The starting design is a 125-residue nanobody that sits against a cyanobacterial HypC/HybG/HupF family hydrogenase formation chaperone, using all three CDRs and part of its framework. The structures are computed, not measured, and every effect described rests on a prediction model's assessment of the interface.

Target sequence: MCLATPGLILTITGSPANAGPDAELWRQAEVDFGGVRQWVSLACLPEAEVGDRVLVHVGMALSVVLADDPAEEP

Starting nanobody: EVQLVESGGGLVQPGGSLRLSCAASGFTDGYVTMAWFRQAPGKEREGVSGIFIDTGFTYYADSVKGRFTISSDNAKNTVYLQMNSLRPEDTAVYYCARQDFGGPTPDPPPPEWYWGKGTLVTVSS

This is the structural model for those sequences.
């Protein structure tokens, strides 16, 4: 059973401290779930970009989902 | 209030080991990242390692992979950084950091970072 909730990345912010080559590990994203939003960690998805649809679980973005219209909505 | 207290820093020879601890106090709702950052003299603060408390997911800067291990003891609200095979370039003040992620709301504020005061690690012959 999947516990992740898909959402759209609206904003990505970086770490206040990190000028090194691993800066992407310290980013977080504001994710839109159709009128409510949540900031999530991008540590598991360092290549994520604004506009990506992502599965979110327990405050972490886990994977990028190709944009399409799901067959069922709650 | 969130407070973070680091310990375990010191002077060590190259190839040696140290274990840092960070005791966290204060409670927040939401999902928590605990992390270690470091700042060497004359350089910008950089990320070292992080752990997402709620899942146990860990991550590391490339420069420390295979040498450093982050872990947590959630019953004690404490995170650790085991540092092995230390090199002179690991010399820095190491900061414990915490970032809290809240649940869904119509307009959530960006998460804040909370910082400890740091513990000095010196790697030198």
């Amino acid at each position: 059973m999947c516990l992740a909730t898909p959402g759209l990345i609206l904003t990505i912010t970086g770490s206040p401290a990190n000028a090194g080559p691993d800066a992407e590990l310290w980013r977080q994203a504001e994710v839109d779930f159709g009128g409510v939003r949540q900031w999530v960690s991008l540590a598991c998805l360092p290549e994520a970009e604004v506009g990506d649809r992502v599965l979110v679980h327990v405050g972490m973005a886990l994977s990028v989902v190709l944009a399409d219209d799901p067959a069922e909505e709650p | 209030e969130v407070q973070l207290v680091e310990s375990g820093g010191g002077l060590v020879q190259p190839g040696g080991s140290l274990r840092l601890s960070c005791a966290a106090s204060g409670f927040t709702d939401g999902y928590v990242t605990m992390a270690w950052f470091r700042q060497a003299p004359g350089k910008e603060r950089e990320g070292v390692s992080g752990i997402f408390i709620d899942t146990g997911f860990t991550y590391y800067a490339d420069s420390v992979k295979g040498r450093f291990t982050i872990s947590s003891d959630n019953a004690k609200n404490t995170v650790y950084l085991q540092m092995n095979s230390l090199r002179p370039e690991d010399t820095a003040v190491y900061y414990c950091a915490r970032q809290d992620f809240g649940g869904p709301t119509p307009d959530p504020p960006p998460p804040e970072w909370y910082w400890g005061k740091g513990t000095l690690v010196t790697v030198s012959s």

Numbering is sequential along each chain and follows no antibody scheme. The nanobody's CDR3 runs along the target strand carrying Arg37, Gln38 and Trp39, with its own Phe101 and several prolines gathered around that tryptophan. In CDR2, Phe52, Thr55 and Phe57 cover a largely nonpolar patch around target Val58 and Met60. Binder Ala35, Phe37 and Tyr59 meet target Trp26, while binder Trp113 and parts of the framework lie against the target loop containing Pro16 and Ala17.

The first round pairs Phe101→Glu with Trp113→Ser, which appears to impair predicted binding severely. Phe101 had rested against target Gln28, Trp39, Val40 and Ser41, and Trp113 against target Pro16. With both rings gone, the nanobody cannot be placed reliably, so there are no new contacts to interpret. Losing so much nonpolar surface is a plausible cause, but the two changes cannot be separated.

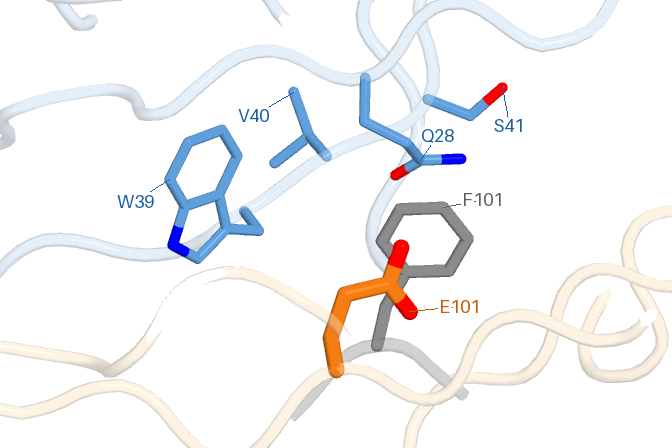
Phe101→Glu, with the old side chain in gray, the new one in orange, and target Gln28, Trp39, Val40 and Ser41 in blue. Only one of the repeated predictions is pictured each time, with dashes for its possible hydrogen bonds; the discussion ignores those that don't recur across predictions.

Next is the Thr55→Tyr and Phe101→Gln variant, and it is predicted to bind worse. Tyr55 keeps target Val58 and Met60 and adds His57 and Leu62. Gln101 touches target Val40 and hydrogen-bonds to Gln28 and the backbone of Trp39 and Gly59. These additions look attractive, but the hydrogen bonds may not repay the loss of a buried ring, or the tyrosine may carry a cost of its own.

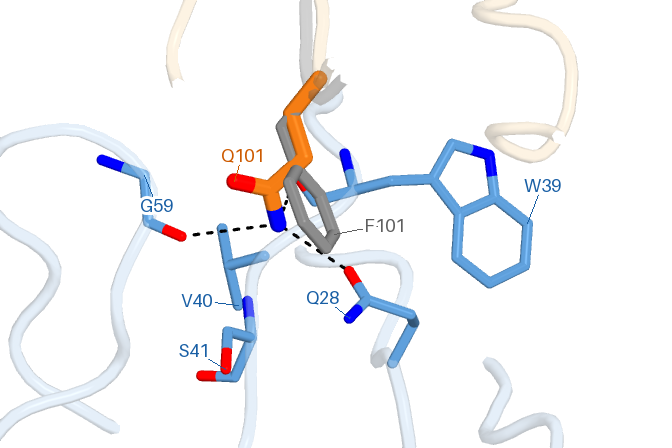
Phe101→Gln beside target Gln28, Trp39, Val40, Ser41 and Gly59.

For Phe57→Trp with Pro104→Arg, the computed effect on binding is essentially nil. Trp57 holds target Cys44 and Met60 but lets go of Ala43. Arg104 retains the proline's contacts with target Val36 and Gln38, reaches Phe33 and hydrogen-bonds to Gln38. Either both changes are tolerated or they offset each other, and neither is kept.

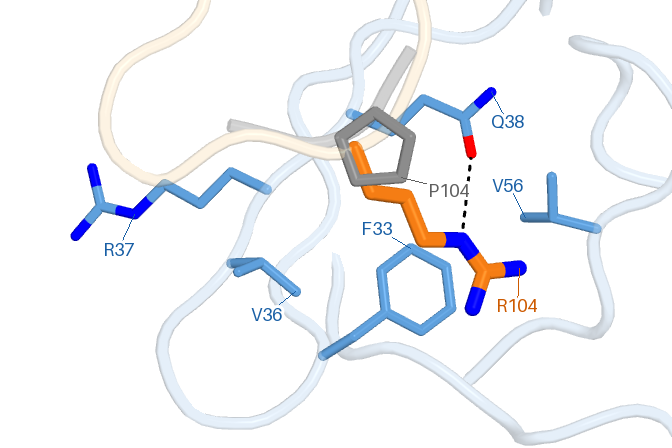
Pro104→Arg with target Phe33, Val36, Arg37, Gln38 and Val56.

Tyr59→Met and Pro106→Ala move predicted binding in neither direction. Methionine still lies against target Trp26 and Ala43, though no longer Leu25, so a flexible nonpolar chain seems able to stand in for the ring. Binder position 106 only grazes the target near Gly35 and Arg37 with either residue.

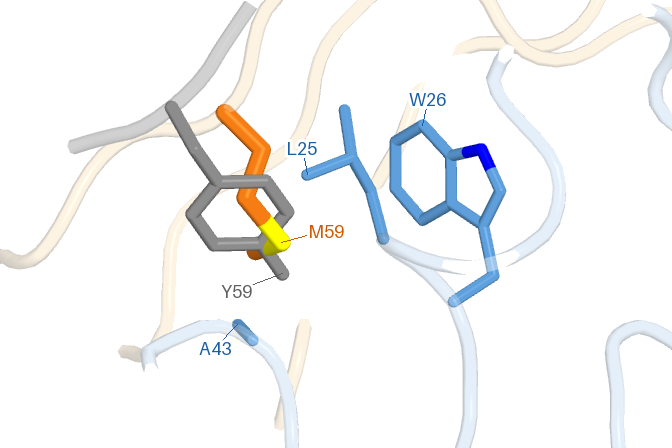
Tyr59→Met beside target Leu25, Trp26 and Ala43.

Upon Pro106→Tyr, the complex is expected to form about as readily as before. Like the proline, the tyrosine only brushes target Gly35, Val36 and Arg37, so its extra surface seems to go unused. A salt bridge appears between binder Asp107 and target Arg37, without evident benefit.

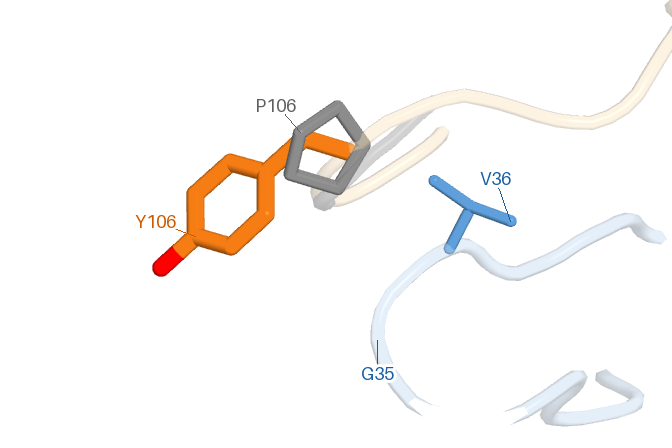
Pro106→Tyr near target Gly35 and Val36.

Tyr59→Asp, on its own, makes the nanobody a poorer predicted binder. Aspartate keeps target Leu25 but loses Trp26 and Ala43, the two partners that methionine preserved, and binder Arg45 comes off target Ala17. I infer that this position needs nonpolar reach, which a short, charged side chain cannot supply. The starting design remains the parent sequence.

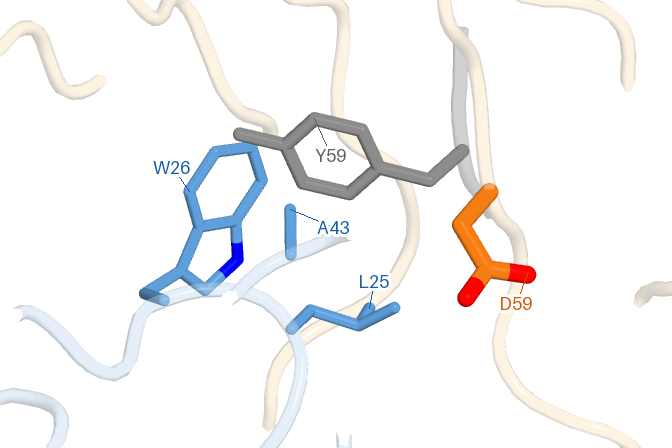
Tyr59→Asp beside target Leu25, Trp26 and Ala43.

Asp54→Asn together with Pro106→Glu appears to improve modelled binding. Asn54 rests on target Val58 as the aspartate did, Glu106 stays at the fringe near target Gly35 and Arg37, and binder Gly102 loses its backbone hydrogen bond to target Gln38. The contacts do not explain the gain. Removing a charge beside a valine could help, but neither change is isolated. Both enter the parent sequence.

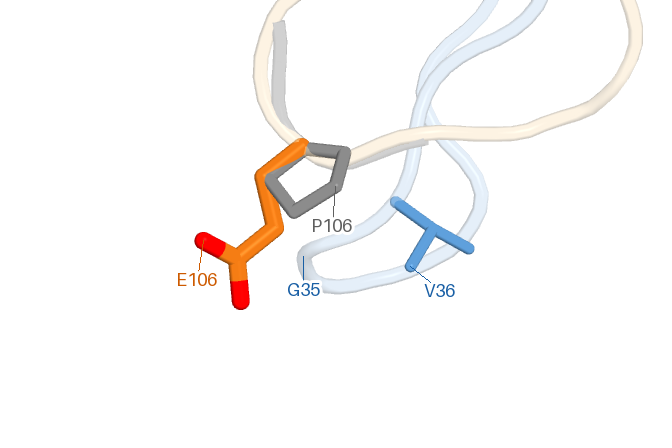
Pro106→Glu near target Gly35 and Val36.

As for the Pro109→Glu variant, it is predicted to bind about the same. Binder positions 108 and 109 both lose their backbone hydrogen bonds to target Trp39. In exchange, binder Gly102 regains its bond to target Gln38, and binder Asp107 no longer sits near the like charge of target Glu30. These shifts may balance out, and the proline stays.

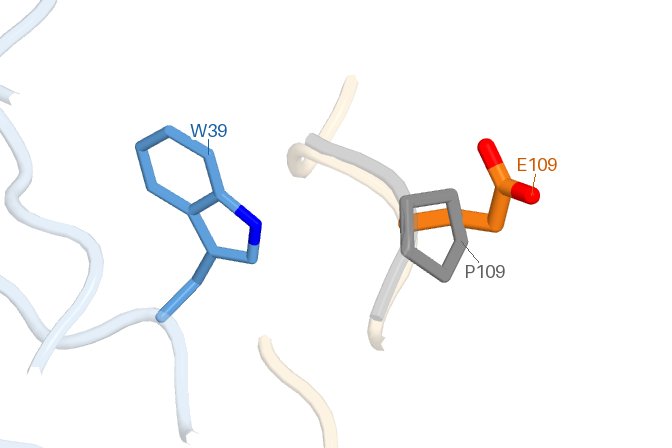
Pro109→Glu next to target Trp39.

The predicted effect of Ala35→Gly is neutral. Removing the methyl group leaves little contact with target Trp26. The framework meanwhile meets the target loop differently: binder Phe37 touches target Ala19, binder Gly47 forms a backbone hydrogen bond with that same residue, and binder Arg45 leaves target Ala17. The parent sequence is unchanged.

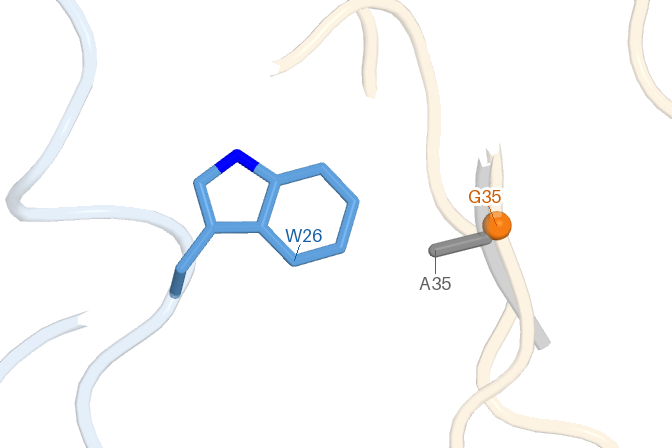
Ala35→Gly next to target Trp26.

With Phe57→Ile, predicted binding moves downward. Isoleucine still meets target Cys44 and Met60 but misses Ala43. Tryptophan also missed Ala43 without an overall penalty, albeit alongside another change, so that contact alone is an unconvincing explanation. More likely a broad aromatic face suits this patch better than a branched aliphatic chain.

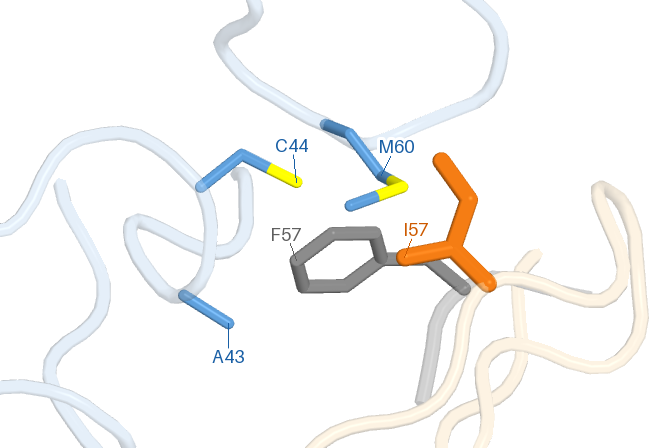
Phe57→Ile with target Ala43, Cys44 and Met60.

After Thr105→Tyr and Trp113→Thr, the complex is expected to form less readily. Position 105 pairs with target Arg37 backbone to backbone, and tyrosine preserves that bond. Trp113 spans target Pro16 and Trp26 in the parent sequence, whereas threonine reaches only Pro16. The lost indole is the likelier culprit, though the tyrosine cannot be cleared.

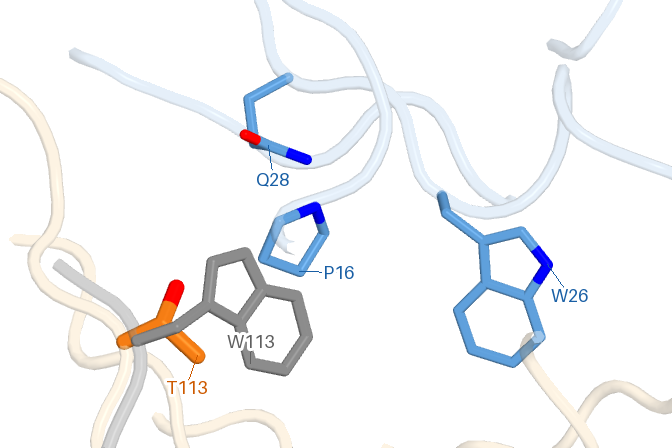
Trp113→Thr with target Pro16, Trp26 and Gln28.

Combining Tyr59→Asp with Pro110→Gln makes predicted binding far weaker. Asp59 again keeps only target Leu25. Gln110 stays on target Trp39 and adds a hydrogen bond to Thr13, but binder Pro111 slips off target Gln28. Aspartate was already unfavorable alone, and the larger drop hints that giving up a rigid proline costs something too, although the parent sequence differs between those rounds.

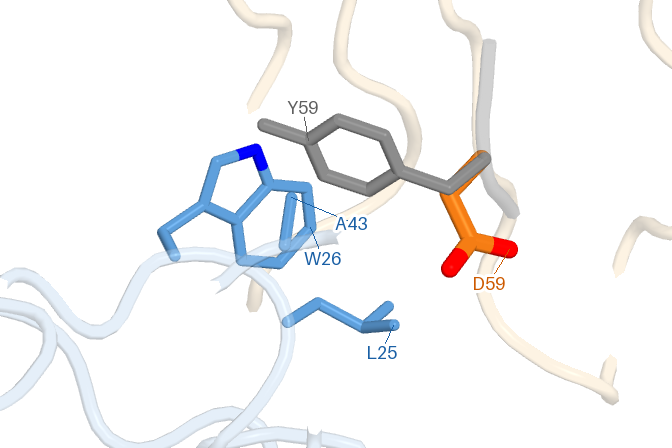
Tyr59→Asp and the target's Leu25, Trp26 and Ala43.

Pro109→Met with Trp113→Asp appears to impair modelled binding greatly. Met109 loses the backbone hydrogen bond to target Trp39, while Asp113 leaves target Pro16 and scarcely reaches Trp26. Binder Ala97 and Gln99 now touch that tryptophan, but binder Tyr59 loses it, and binder Phe57 comes off target Ala43. Since position 109 tolerated glutamate, I mainly suspect the carboxylate placed in nonpolar surroundings at 113.

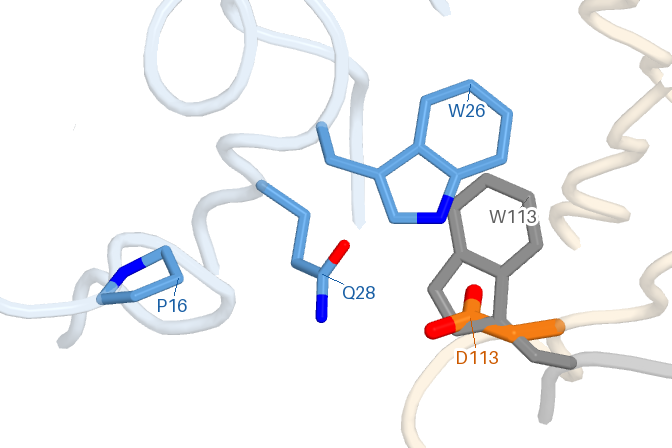
Trp113→Asp with target Pro16, Trp26 and Gln28.

Then there is the Gln99→Ile variant, which is predicted to bind better. It gives up a hydrogen bond to target Gln28, and the isoleucine finds no lasting partner on the target. Elsewhere, binder Phe37 gains target Ser15 and Ala19, and binder Gly47 bonds to the Ala19 backbone, while binder Arg45 and Trp113 release target Ala17 and Trp26, respectively. The benefit is presumably indirect, perhaps through how CDR3 settles against its own framework. Ile99 joins the parent sequence.

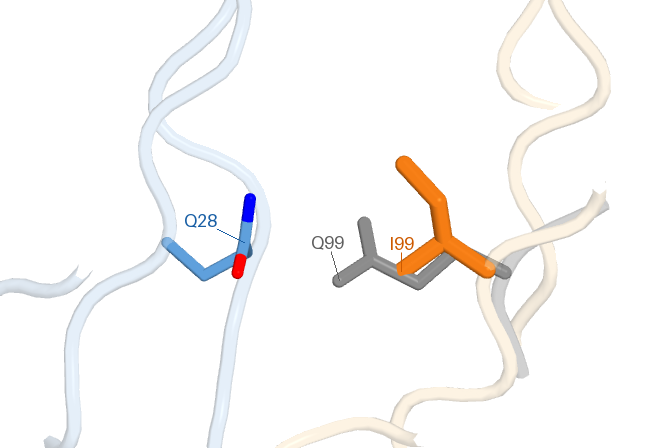
Gln99→Ile near target Gln28.

For Phe52→Lys with Asp107→Trp, the computed effect on binding is strongly unfavorable. Lys52 keeps target Gly59 and Met60 but loses Ser41 and Val58, and binder Phe57 leaves target Ala43. Trp107 removes the like-charge pairing with target Glu30, yet only skims Arg37. Replacing a ring with a charge on the nonpolar patch is the more plausible cause, though it is not tested alone.

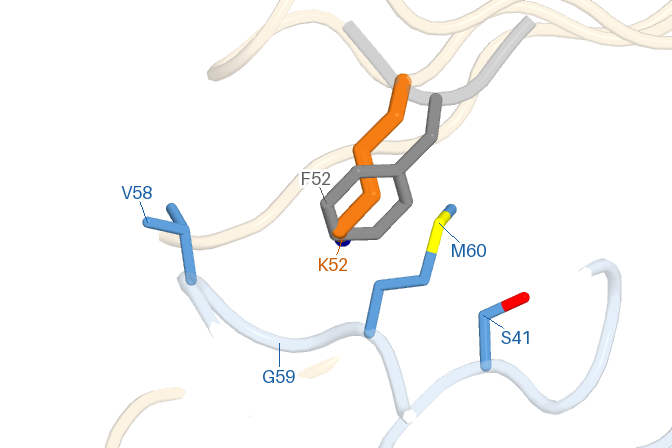
Phe52→Lys with target Ser41, Val58, Gly59 and Met60.

Glu106→Pro and Pro109→Glu leave predicted binding level. Position 106 remains peripheral, and this time Glu109 keeps the backbone hydrogen bond to target Trp39, which evidently does not require proline. That the original Pro106 can return so quietly hints that Asn54 mattered more in the earlier pair. Neither change is kept.

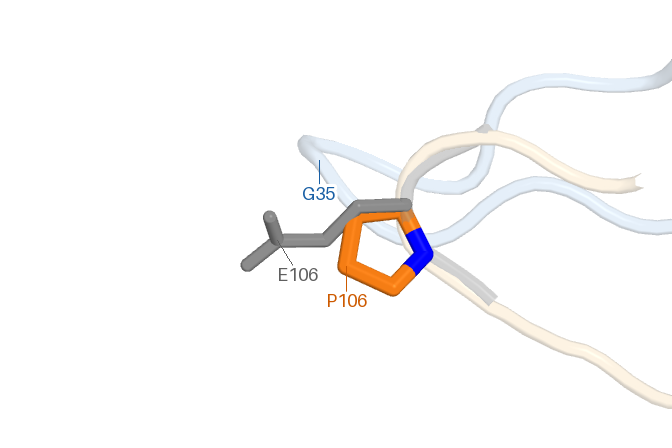
Glu106→Pro near target Gly35.

Upon Ala35→Gly and Asn54→Ile, the complex is predicted to form more readily. Asn54 has only a glancing contact with target Val58 in the parent sequence, and isoleucine packs against it, a natural match of nonpolar side chains. Gly35 largely withdraws from target Trp26, binder Trp113 regains that ring, and binder Asp107 moves clear of target Glu30. Glycine alone was neutral, which points toward Ile54, but that was before Ile99 arrived, so the changes may cooperate. Both are carried forward.

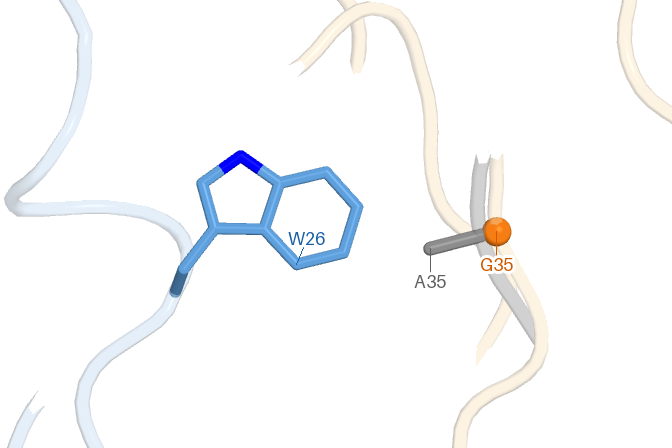
Ala35→Gly and the target's Trp26.

Ile54→Asn with Gly102→Pro makes no appreciable difference to predicted binding. Asn54 loosens from target Val58, and Pro102 trades a backbone hydrogen bond with target Gln38 for packing on Trp39. Binder Glu106 and Asp107 lose their bonds to target Arg37, while binder Trp115 gains target Pro16. The proline may compensate for the lost isoleucine, or Ile54 may matter less than it seemed. The parent sequence stands.

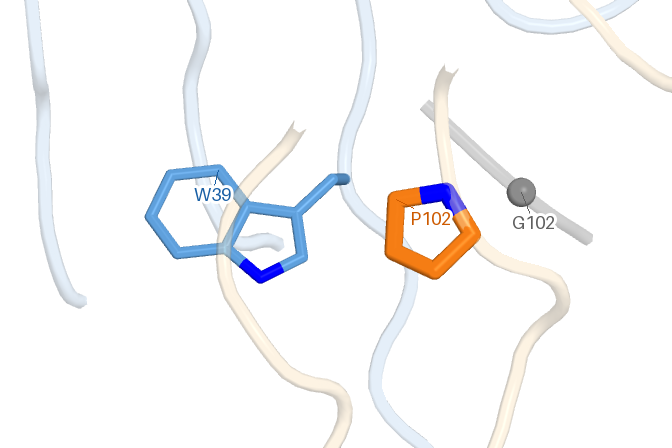
Gly102→Pro next to target Trp39.

The best design overall carries Ala35→Gly, Asp54→Ile, Gln99→Ile and Pro106→Glu. Its interface is confidently modelled, and it is predicted to bind far better than the starting design.

Final nanobody: EVQLVESGGGLVQPGGSLRLSCAASGFTDGYVTMGWFRQAPGKEREGVSGIFIITGFTYYADSVKGRFTISSDNAKNTVYLQMNSLRPEDTAVYYCARIDFGGPTEDPPPPEWYWGKGTLVTVSS

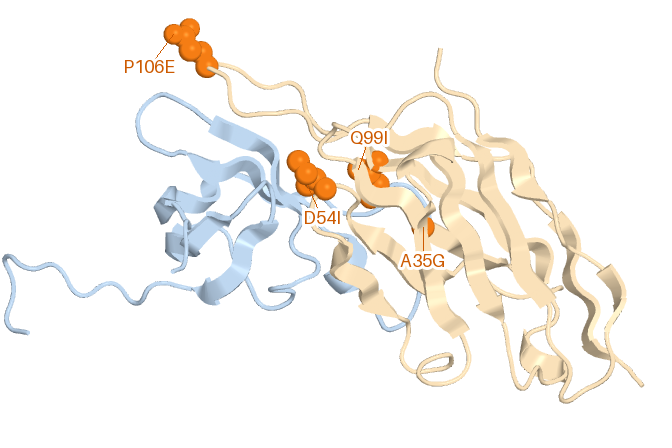
The final complex, with the target in pale blue, the nanobody in pale orange and the side chains that differ from the start as orange spheres.

Against this target, the predictions favor broad nonpolar coverage of a few surfaces. The patch around target Val58 and Met60 is best served by aromatic binder residues at 52 and 57, with an uncharged and possibly hydrophobic neighbor at 54. Target Trp26 and its surroundings favor tyrosine or a long nonpolar chain at binder 59 and tryptophan at 113. Around target Trp39, the preferred arrangement is binder Phe101 and a proline-rich CDR3 whose backbone hydrogen-bonds along the target strand. The evidence for 57 and 59 includes single changes, whereas that for 52, 101 and 113 comes only from pairs.

The predictions also favor isoleucine over glutamine at binder 99, although it makes no steady contact, and the best design has framework Phe37 and Gly47 seated on the target loop at Ala19. Binder positions 106 and 109 are permissive, and 35 accepts glycine. What to avoid is replacing the interface aromatics with charged or small polar residues, and assuming that an added hydrogen bond or salt bridge must improve predicted binding. Every modelled gain here leaves those rings in place and adjusts the residues around them.